Reading a minibinder interface on an 8-oxo-dGTP diphosphatase, one substitution at a time

Some protein surfaces are greasy, some are charged, and the awkward ones are both at once. The site discussed here is of the awkward kind. A helix and a neighboring strand offer a few hydrophobic side chains, enough to bury but not a deep pocket, and acids and arginines stand around them. A binder has to cover the grease without stranding any of those charges, and a side chain that suits one spot may be wrong for a spot one helical turn away.

The target is an 8-oxo-dGTP diphosphatase from Micromonosporaceae, a member of a family of enzymes known for clearing oxidized nucleotides before they can be built into DNA. The binder is a small helical protein of 76 residues. All structures and all effects on binding described here come from computation; nothing was measured in a laboratory.

Target sequence: MPISAYITGLRAHVGHDLLLLPGASGVVRDADGRILLLKRSDNGQWSLPAGMIDPGEQPADAALREIFEETGVVAEIERLGGVAMHGAQYPNGDRCEYLAVWFRCRAVGGEARPDGDESLEVGWFAPDELPEVGELTKLRIETTADPDSPPWFAQPGEAPAALGHKHGL

Starting binder sequence: GLSDKEKAELLFYFASFRYFDGTPEEFVKQQKLDPKDKVVKEFLRLAKEDEELKAFIASGNKDAEALVALFNRVVQ

Backbone model:
Amino acid sequence: MPISAYITGLRAHVGHDLLLLPGASGVVRDADGRILLLKRSDNGQWSLPAGMIDPGEQPADAALREIFEETGVVAEIERLGGVAMHGAQYPNGDRCEYLAVWFRCRAVGGEARPDGDESLEVGWFAPDELPEVGELTKLRIETTADPDSPPWFAQPGEAPAALGHKHGL
Amino acid sequence: GLSDKEKAELLFYFASFRYFDGTPEEFVKQQKLDPKDKVVKEFLRLAKEDEELKAFIASGNKDAEALVALFNRVVQ
Repeated sequence: MPISAYITGLRAHVGHDLLLLPGASGVVRDADGRILLLKRSDNGQWSLPAGMIDPGEQPADAALREIFEETGVVAEIERLGGVAMHGAQYPNGDRCEYLAVWFRCRAVGGEARPDGDESLEVGWFAPDELPEVGELTKLRIETTADPDSPPWFAQPGEAPAALGHKHGL
Repeated sequence: GLSDKEKAELLFYFASFRYFDGTPEEFVKQQKLDPKDKVVKEFLRLAKEDEELKAFIASGNKDAEALVALFNRVVQ
């Protein structure tokens, strides 16, 4: 996702220093249990729809907005999936740590398609036929597989996972 | 009429609006949508003028399948 004006404004004041930022994503399943993934244009990696929570926005609303913007799918929240911190350092030297909030979701409308700029492909994948995905994507898929499980969280003492540009938000 | 992409956008607005406590105009402002945009105009028209969609929103029913079924009947 392109950097927002909000973040651009912050970077004008702090340069590449660490920013602690909120992110949201959704694991969207269709009626057959297939999982919505998008293939990123910048690194060719399959990942979940995800993006920053905007000022004034609730995490659930951000997740649904990012799903729609990136894939064309209209989704509904079924439950909170979990929360975790993870870090990233981008090639330009920017450092971030993300509070990631993810949700179990179901598709209710729209049609999966790439956004025409930032994603190469959008697709539905059976859970036993997933393409290669990063470890955080695997965690989010696993922790949302049971519709009734409690939200997942990293145990006390677990360090945030490092993210490069290949792992996404 | 509306393209499939425009219909999906319209459905997305109604899916979000069903949770919103306010008028359709307040929703458009809160979401920072352009009221002159074709799809936003259609949202405003339906949310204000379509009796079935109005009644659904007023009922407080959050069932997504019910919304989608109604939406598909109302929106050509």

Two binder helices do most of the work at the start. On helix 1, the binder's F12 lies against the target's L64, R65 and F68, its L11 covers the target's V74 and G109, and its E9 rests on the target's F68. The binder's R18 forms a salt bridge with the target's E76. On helix 5, the binder's E65 pairs with the target's R106, while its A64 and V68 sit against the target's V108, with A64 also meeting E76. One blemish is the binder's D4, whose negative charge lies near that of the target's E111.

Each mutant below was built from the working design, meaning the best predicted binder up to that point. A mutant replaced it only when its predicted binding was stronger.

1. The first mutant carried two substitutions on helix 1 of the binder, E9F and F12I. Predicted binding was much weaker, and the starting design remained the working design. E9 had rested on the target's F68, and F12 had covered the target's L64, R65 and F68. With both changed, the model could no longer place the binder on the target with any confidence, so there are no new contacts to read. Isoleucine is hydrophobic but lacks an aromatic ring, which may have cost something against F68. The two changes came together, though, and the loss can't be assigned to either.

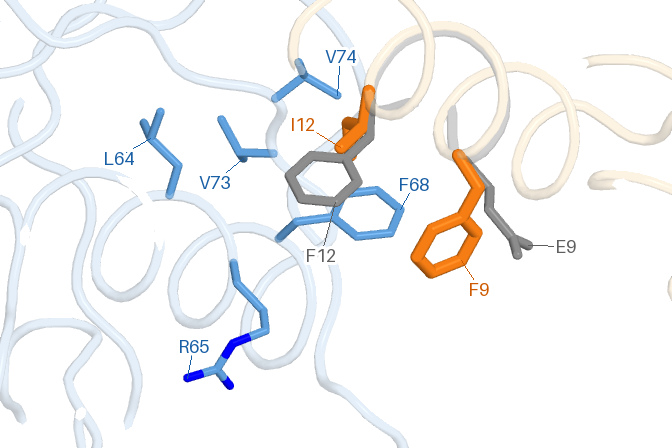
Close-up of E9F and F12I, with the mutant laid onto the earlier design's pose, near the target's L64, R65, F68 and V74; the old side chains are gray, the new ones orange and the target's residues blue. Only one of the repeated predictions is pictured each time, with dashes for its possible hydrogen bonds; the text goes by what most predictions agree on, which may be fewer bonds.

2. Next came A8M on helix 1 together with E65W on helix 5. This mutant's predicted binding was much weaker, so the working design did not change. A8 is a small residue that lightly brushed the target's F68, G72, V74 and G110, while E65 held the salt bridge to the target's R106. No trustworthy placement came out of the model for the pair. A likely reason is that methionine is bulkier than the space beside A8 allows, or that tryptophan can't replace the negative charge facing R106. The result does not say which mattered more.

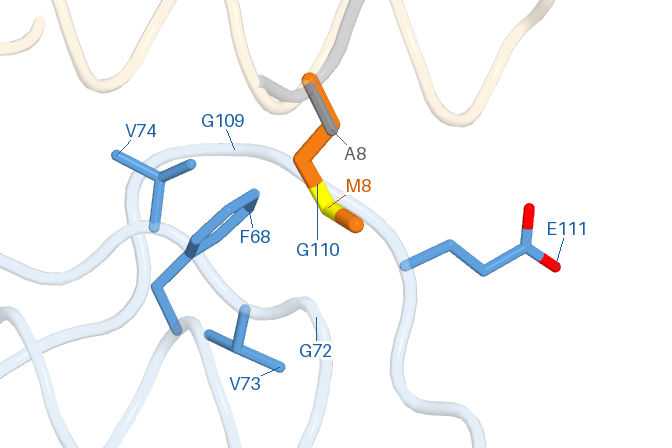
Close-up of A8M, with the mutant laid onto the earlier design's pose, near the target's F68, G72, V74 and G110.

3. Two neighbors on helix 5 were then changed, A64G and E65V. Predicted binding was about the same, and the working design was kept. A64 had touched the target's E76 and V108; G64 instead used its backbone to hydrogen-bond E76. V65 gave up the salt bridge and only grazed the target's R106 and V108. Meanwhile the binder's D63, unchanged itself, formed a salt bridge with R106, although it also sat near the like charge of E76. That replacement acid probably explains why losing E65 cost so little here.

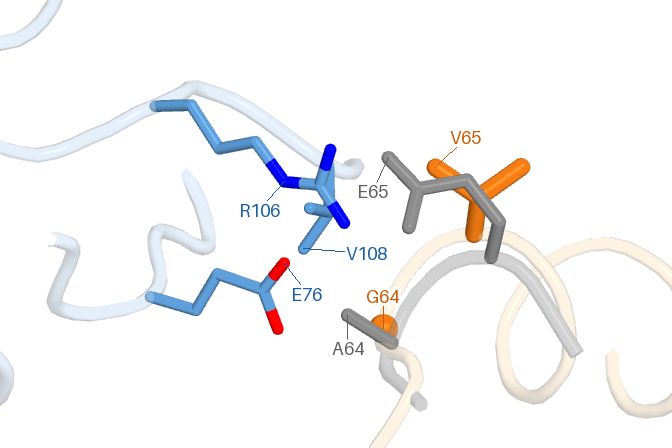
Close-up of A64G and E65V beside the target's E76, R106 and V108.

4. K62H altered a loop residue just ahead of helix 5. Its predicted binding was level with that of the working design, which therefore stayed in place. The binder's K62 had made only slight contact with the target's E76, and H62 did no more. A side chain that does so little at the interface can probably be exchanged without much consequence.

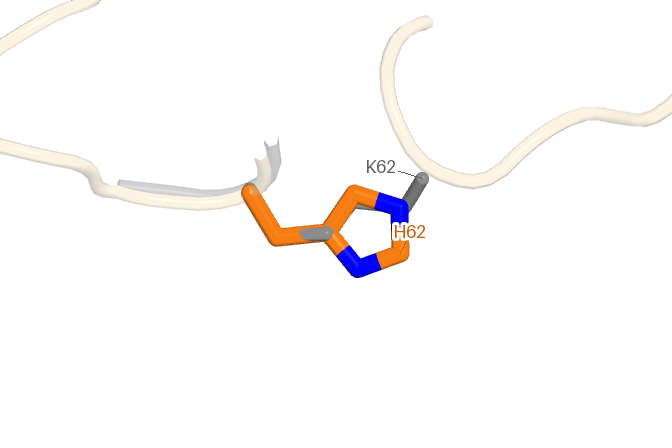
Close-up of K62H in the loop before helix 5, where no target residue lies close enough to be drawn.

5. At position 65 on helix 5, the substitution was E65D, one acid for another with a shorter side chain. Predicted binding was stronger, and D65 was carried forward in the working design. The contact itself kept its character: E65 had paired with the target's R106, and so did D65. Since both acids carry the same charge, the listed contacts don't explain the gain. The shorter side chain may simply suit the distance better, but that is a guess.

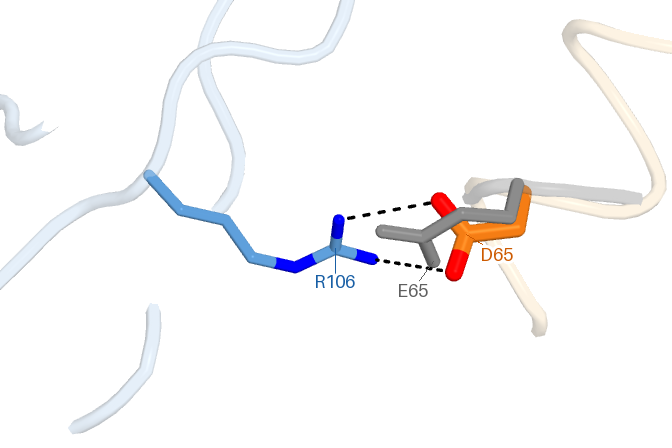
Close-up of E65D facing the target's R106.

6. K5E reversed the charge of a residue near the start of helix 1. Predicted binding was about the same, so K5 stayed in the working design. K5 had lightly touched the target's R113, positive beside positive. E5 formed a salt bridge with R113 instead. On paper that is an improvement, yet the prediction hardly moved. Salt bridges at the edge of an interface often add little, because water already satisfies both charges well.

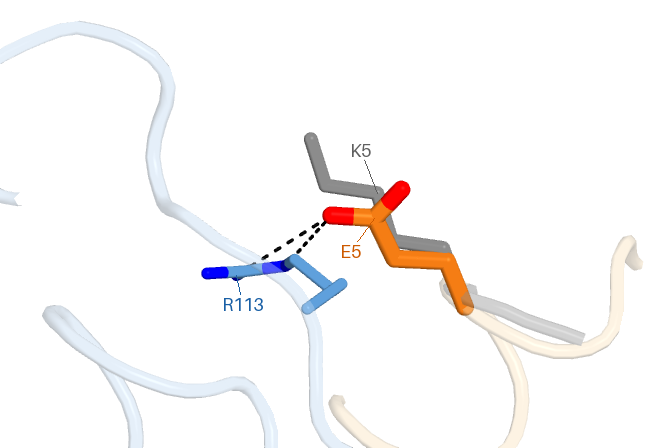
Close-up of K5E beside the target's R113.

7. F12K put a long, positively charged side chain in the middle of helix 1. Predicted binding was much weaker, and the working design held on to F12. That phenylalanine had lain over the target's L64, R65 and F68. With lysine there, the model lost any dependable pose. This was a single substitution, so the cause is clear even if the mechanism is not. The likeliest explanation is that lysine brings a positive charge to a spot lined with hydrophobic side chains and the positive R65.

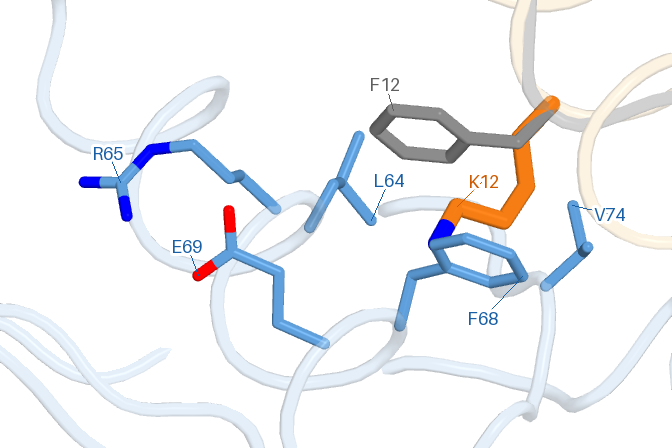
Close-up of F12K, with the mutant laid onto the earlier design's pose, near the target's L64, R65, F68 and V74.

8. One residue earlier on the same helix, the substitution was L11R. This mutant was predicted to bind much more weakly, and L11 stayed. The leucine had been resting against the target's V74. Arginine at this position left the model without a credible complex. V74 is purely hydrophobic and offers nothing to pair with a charge, so burying arginine against it would probably be costly.

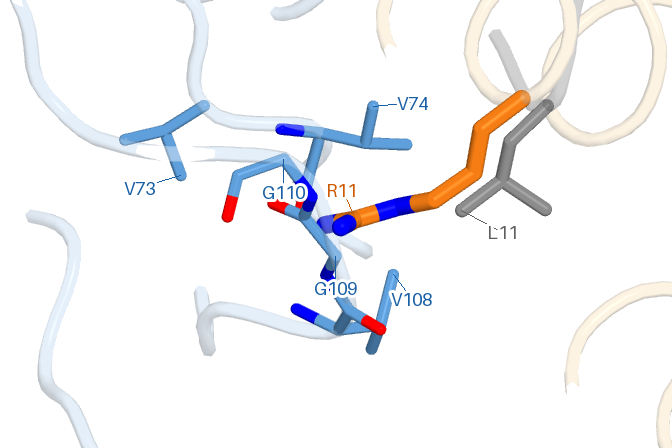
Close-up of L11R, with the mutant laid onto the earlier design's pose, near the target's V74, V108 and G109.

9. D65V returned to position 65 on helix 5, this time with A64 left alone. Predicted binding was much weaker, and D65 kept its place in the working design. D65's salt bridge to the target's R106 shrank to a faint contact from V65. The binder's L11 picked up contact with the target's G109, but that did not make up for it. Here, unlike in the earlier mutant that paired V65 with G64, no other acid was seen stepping in to meet R106, which probably accounts for the difference.

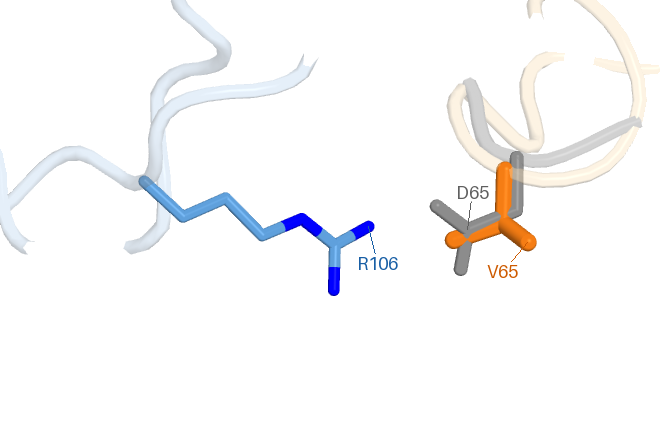
Close-up of D65V beside the target's R106.

10. The next mutant changed two helix 1 residues to larger aromatics, L11W and R18Y. Predicted binding was much weaker, and the working design was unchanged. L11 had covered the target's V74, and R18 had held a salt bridge with the target's E76. The model gave no reliable pose for the new pair. Tryptophan may be too large for the place leucine fills, and tyrosine has no positive charge to offer E76. Either could be to blame, and this mutant can't separate them.

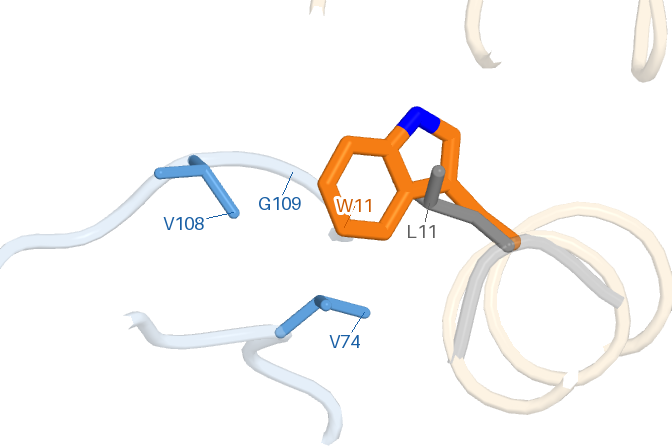
Close-up of L11W, with the mutant laid onto the earlier design's pose, near the target's V74, V108 and G109.

11. E9M on helix 1 was combined with K62Y in the loop before helix 5. Predicted binding was much weaker, and both original residues were retained. E9 had lain against the target's F68, while K62 had only skimmed E76. Once again the model was unsure where the binder sat. Methionine against phenylalanine would normally look favorable, so the contacts don't give a ready reason. The share owed to each substitution is unknown.

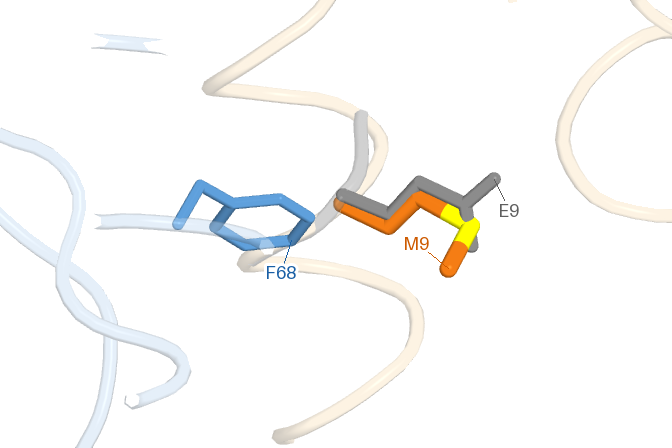
Close-up of E9M near the target's F68.

12. A15L on helix 1 was paired with Q31K on helix 2. Predicted binding was stronger, and both substitutions entered the working design. A15 had made slight contact with the target's V74; L15 reached V74 and V108, though still lightly. Q31 had no steady partner on the target, whereas K31 formed a salt bridge with D61. The binder's F12 also settled against V74. A new pairing of opposite charges is the most obvious addition, but the two substitutions were not tested apart.

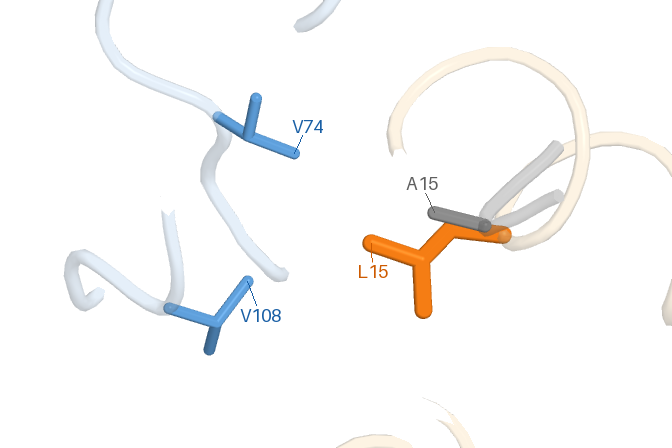
Close-up of A15L near the target's V74 and V108.

13. K5E came back on helix 1, now alongside F12H. Predicted binding was stronger, and E5 and H12 both joined the working design. E5 again made its salt bridge with the target's R113. F12 had touched L64, R65, F68 and V74; H12 kept only L64 and V74. So the prediction improved while contact at position 12 shrank. Histidine is aromatic but smaller and more polar than phenylalanine, which may suit a spot that is part grease and part charge. K5E alone had made little difference in an earlier background, a hint that H12 mattered, though not proof.

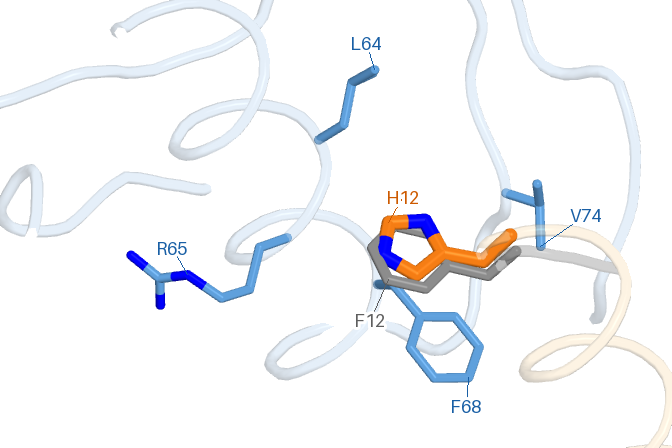
Close-up of F12H near the target's L64, R65, F68 and V74.

14. E5Y and Y19S, both on helix 1, made up the next mutant. Predicted binding was about the same, and the working design kept E5 and Y19. E5 had been paired with the target's R113; Y5 instead lay against both F68 and R113. Y19 had made slight contact with the target's E76, and S19 made none that lasted. An aromatic contact at position 5 may have roughly offset the lost salt bridge, which would fit a tolerant position at the edge of the site.

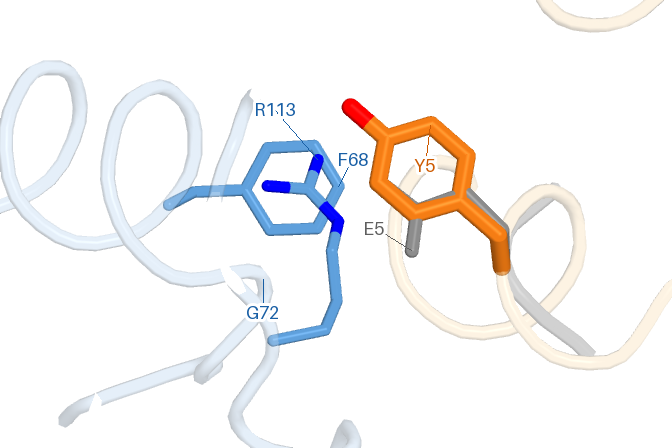
Close-up of E5Y near the target's F68, G72 and R113.

15. S16R placed a long, positively charged side chain midway along helix 1. Predicted binding was stronger, and R16 became part of the working design. S16 had only just reached the target's D61, while R16 formed a salt bridge with it. The binder's A8 lost its contact with the target's F68 in the same model, evidently a price worth paying. The simplest reading is that D61 rewards a positive partner that can reach it.

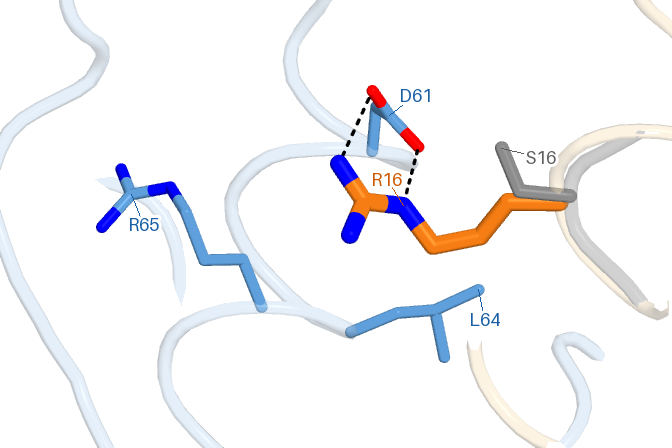
Close-up of S16R near the target's D61, L64 and R65.

16. H12F and D65E together restored the starting design's residues at two positions. Predicted binding was much weaker, and H12 and D65 stayed. In contact terms little seemed wrong: F12 touched the target's L64, R65, F68 and V74, one residue more than H12, and E65 kept the salt bridge with R106. The contacts therefore don't explain so large a drop, and the two reversions can't be told apart. The result does agree in direction with the earlier gains that brought in H12 and D65.

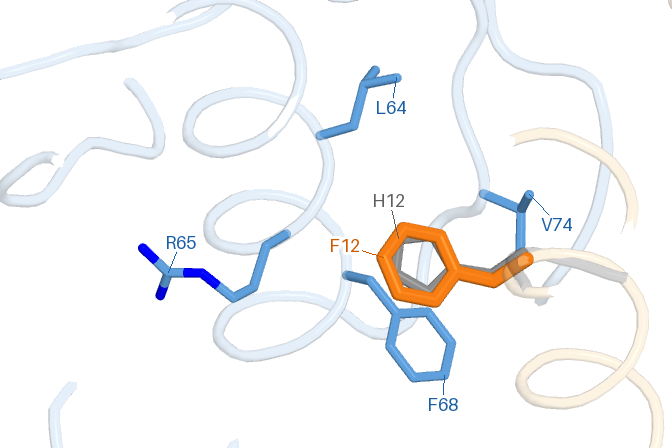
Close-up of H12F near the target's L64, R65, F68 and V74.

17. H12W tested the largest aromatic side chain at position 12, with nothing else altered. Predicted binding was much weaker, and the working design kept histidine. H12 had touched the target's L64, F68 and V74. W12 held on to F68 and V74 and added R65, but lost L64. Elsewhere, the hydrogen bond from the side chain of the binder's Q30 to the backbone of the target's G56 disappeared. Tryptophan's bulk may have shifted the binder slightly.

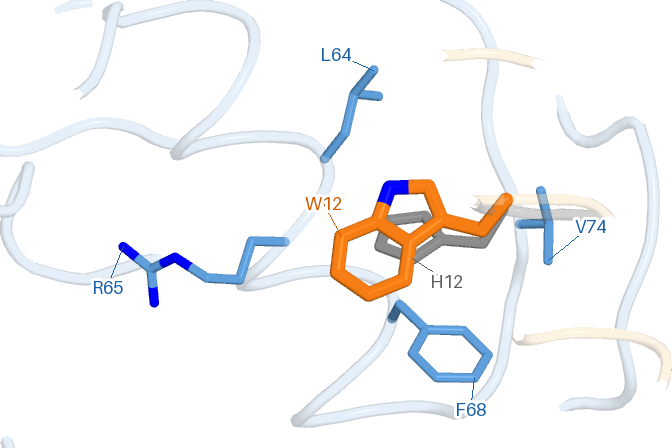
Close-up of H12W near the target's L64, R65, F68 and V74.

18. R16Q exchanged the arginine at position 16 for a neutral polar residue. Predicted binding was weaker, and R16 remained. R16's salt bridge with the target's D61 dwindled to light contact from Q16. The binder's A8 regained its contact with the target's F68, yet that did not compensate. Glutamine is polar but uncharged, so the loss probably reflects the missing positive charge opposite D61.

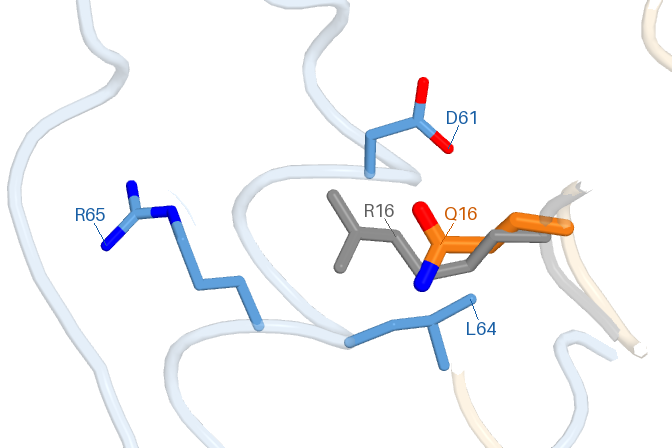
Close-up of R16Q near the target's D61, L64 and R65.

The overall best was the mutant that gained S16R. It differs from the starting design by K5E, F12H, A15L, S16R, Q31K and E65D, and its predicted binding is much stronger than the start's.

Final binder sequence: GLSDEEKAELLHYFLRFRYFDGTPEEFVKQKKLDPKDKVVKEFLRLAKEDEELKAFIASGNKDADALVALFNRVVQ

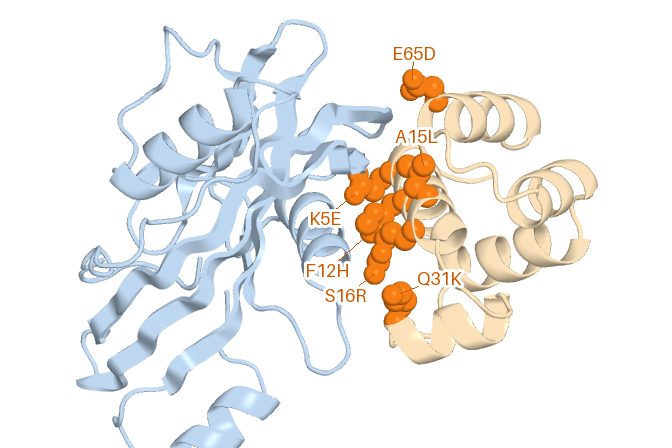
The whole final complex, with the target in pale blue, the binder in pale orange and the side chains that differ from the start shown as orange spheres.

What does this target want from a binder? The predictions favor matching its charges around a modest hydrophobic center. The target's D61 wants a positive side chain. Arginine at binder position 16 is the best-supported choice, since gaining it helped and losing it hurt; lysine at position 31 meets the same acid, but arrived together with A15L. The target's R106 wants an acid. At position 65 aspartate was favored over glutamate, and valine was tolerated only alongside G64, when D63 took over the salt bridge. The binder's R18 answers E76 and is best left alone, although its only replacement was tested together with a change at L11.

In the center, position 11 should stay hydrophobic and probably no larger than leucine: arginine failed by itself, and tryptophan failed in company. Position 12 is the most exacting. Histidine was favored there, while lysine and tryptophan each failed alone. Phenylalanine served the early designs but looked inferior later, with the caveat that it was never compared with histidine in isolation. More contact at this position did not mean stronger predicted binding.

E9 is worth keeping against the target's F68, and A8 is worth keeping small, though both lessons rest on paired substitutions. Positions 5 and 62 are more forgiving. Glutamate at 5 pairs with R113, but it made little difference alone, and histidine at 62 changed almost nothing. Above all, the predictions warn against putting a charge over V74, leaving R106 without an acid, or forcing extra bulk into position 12.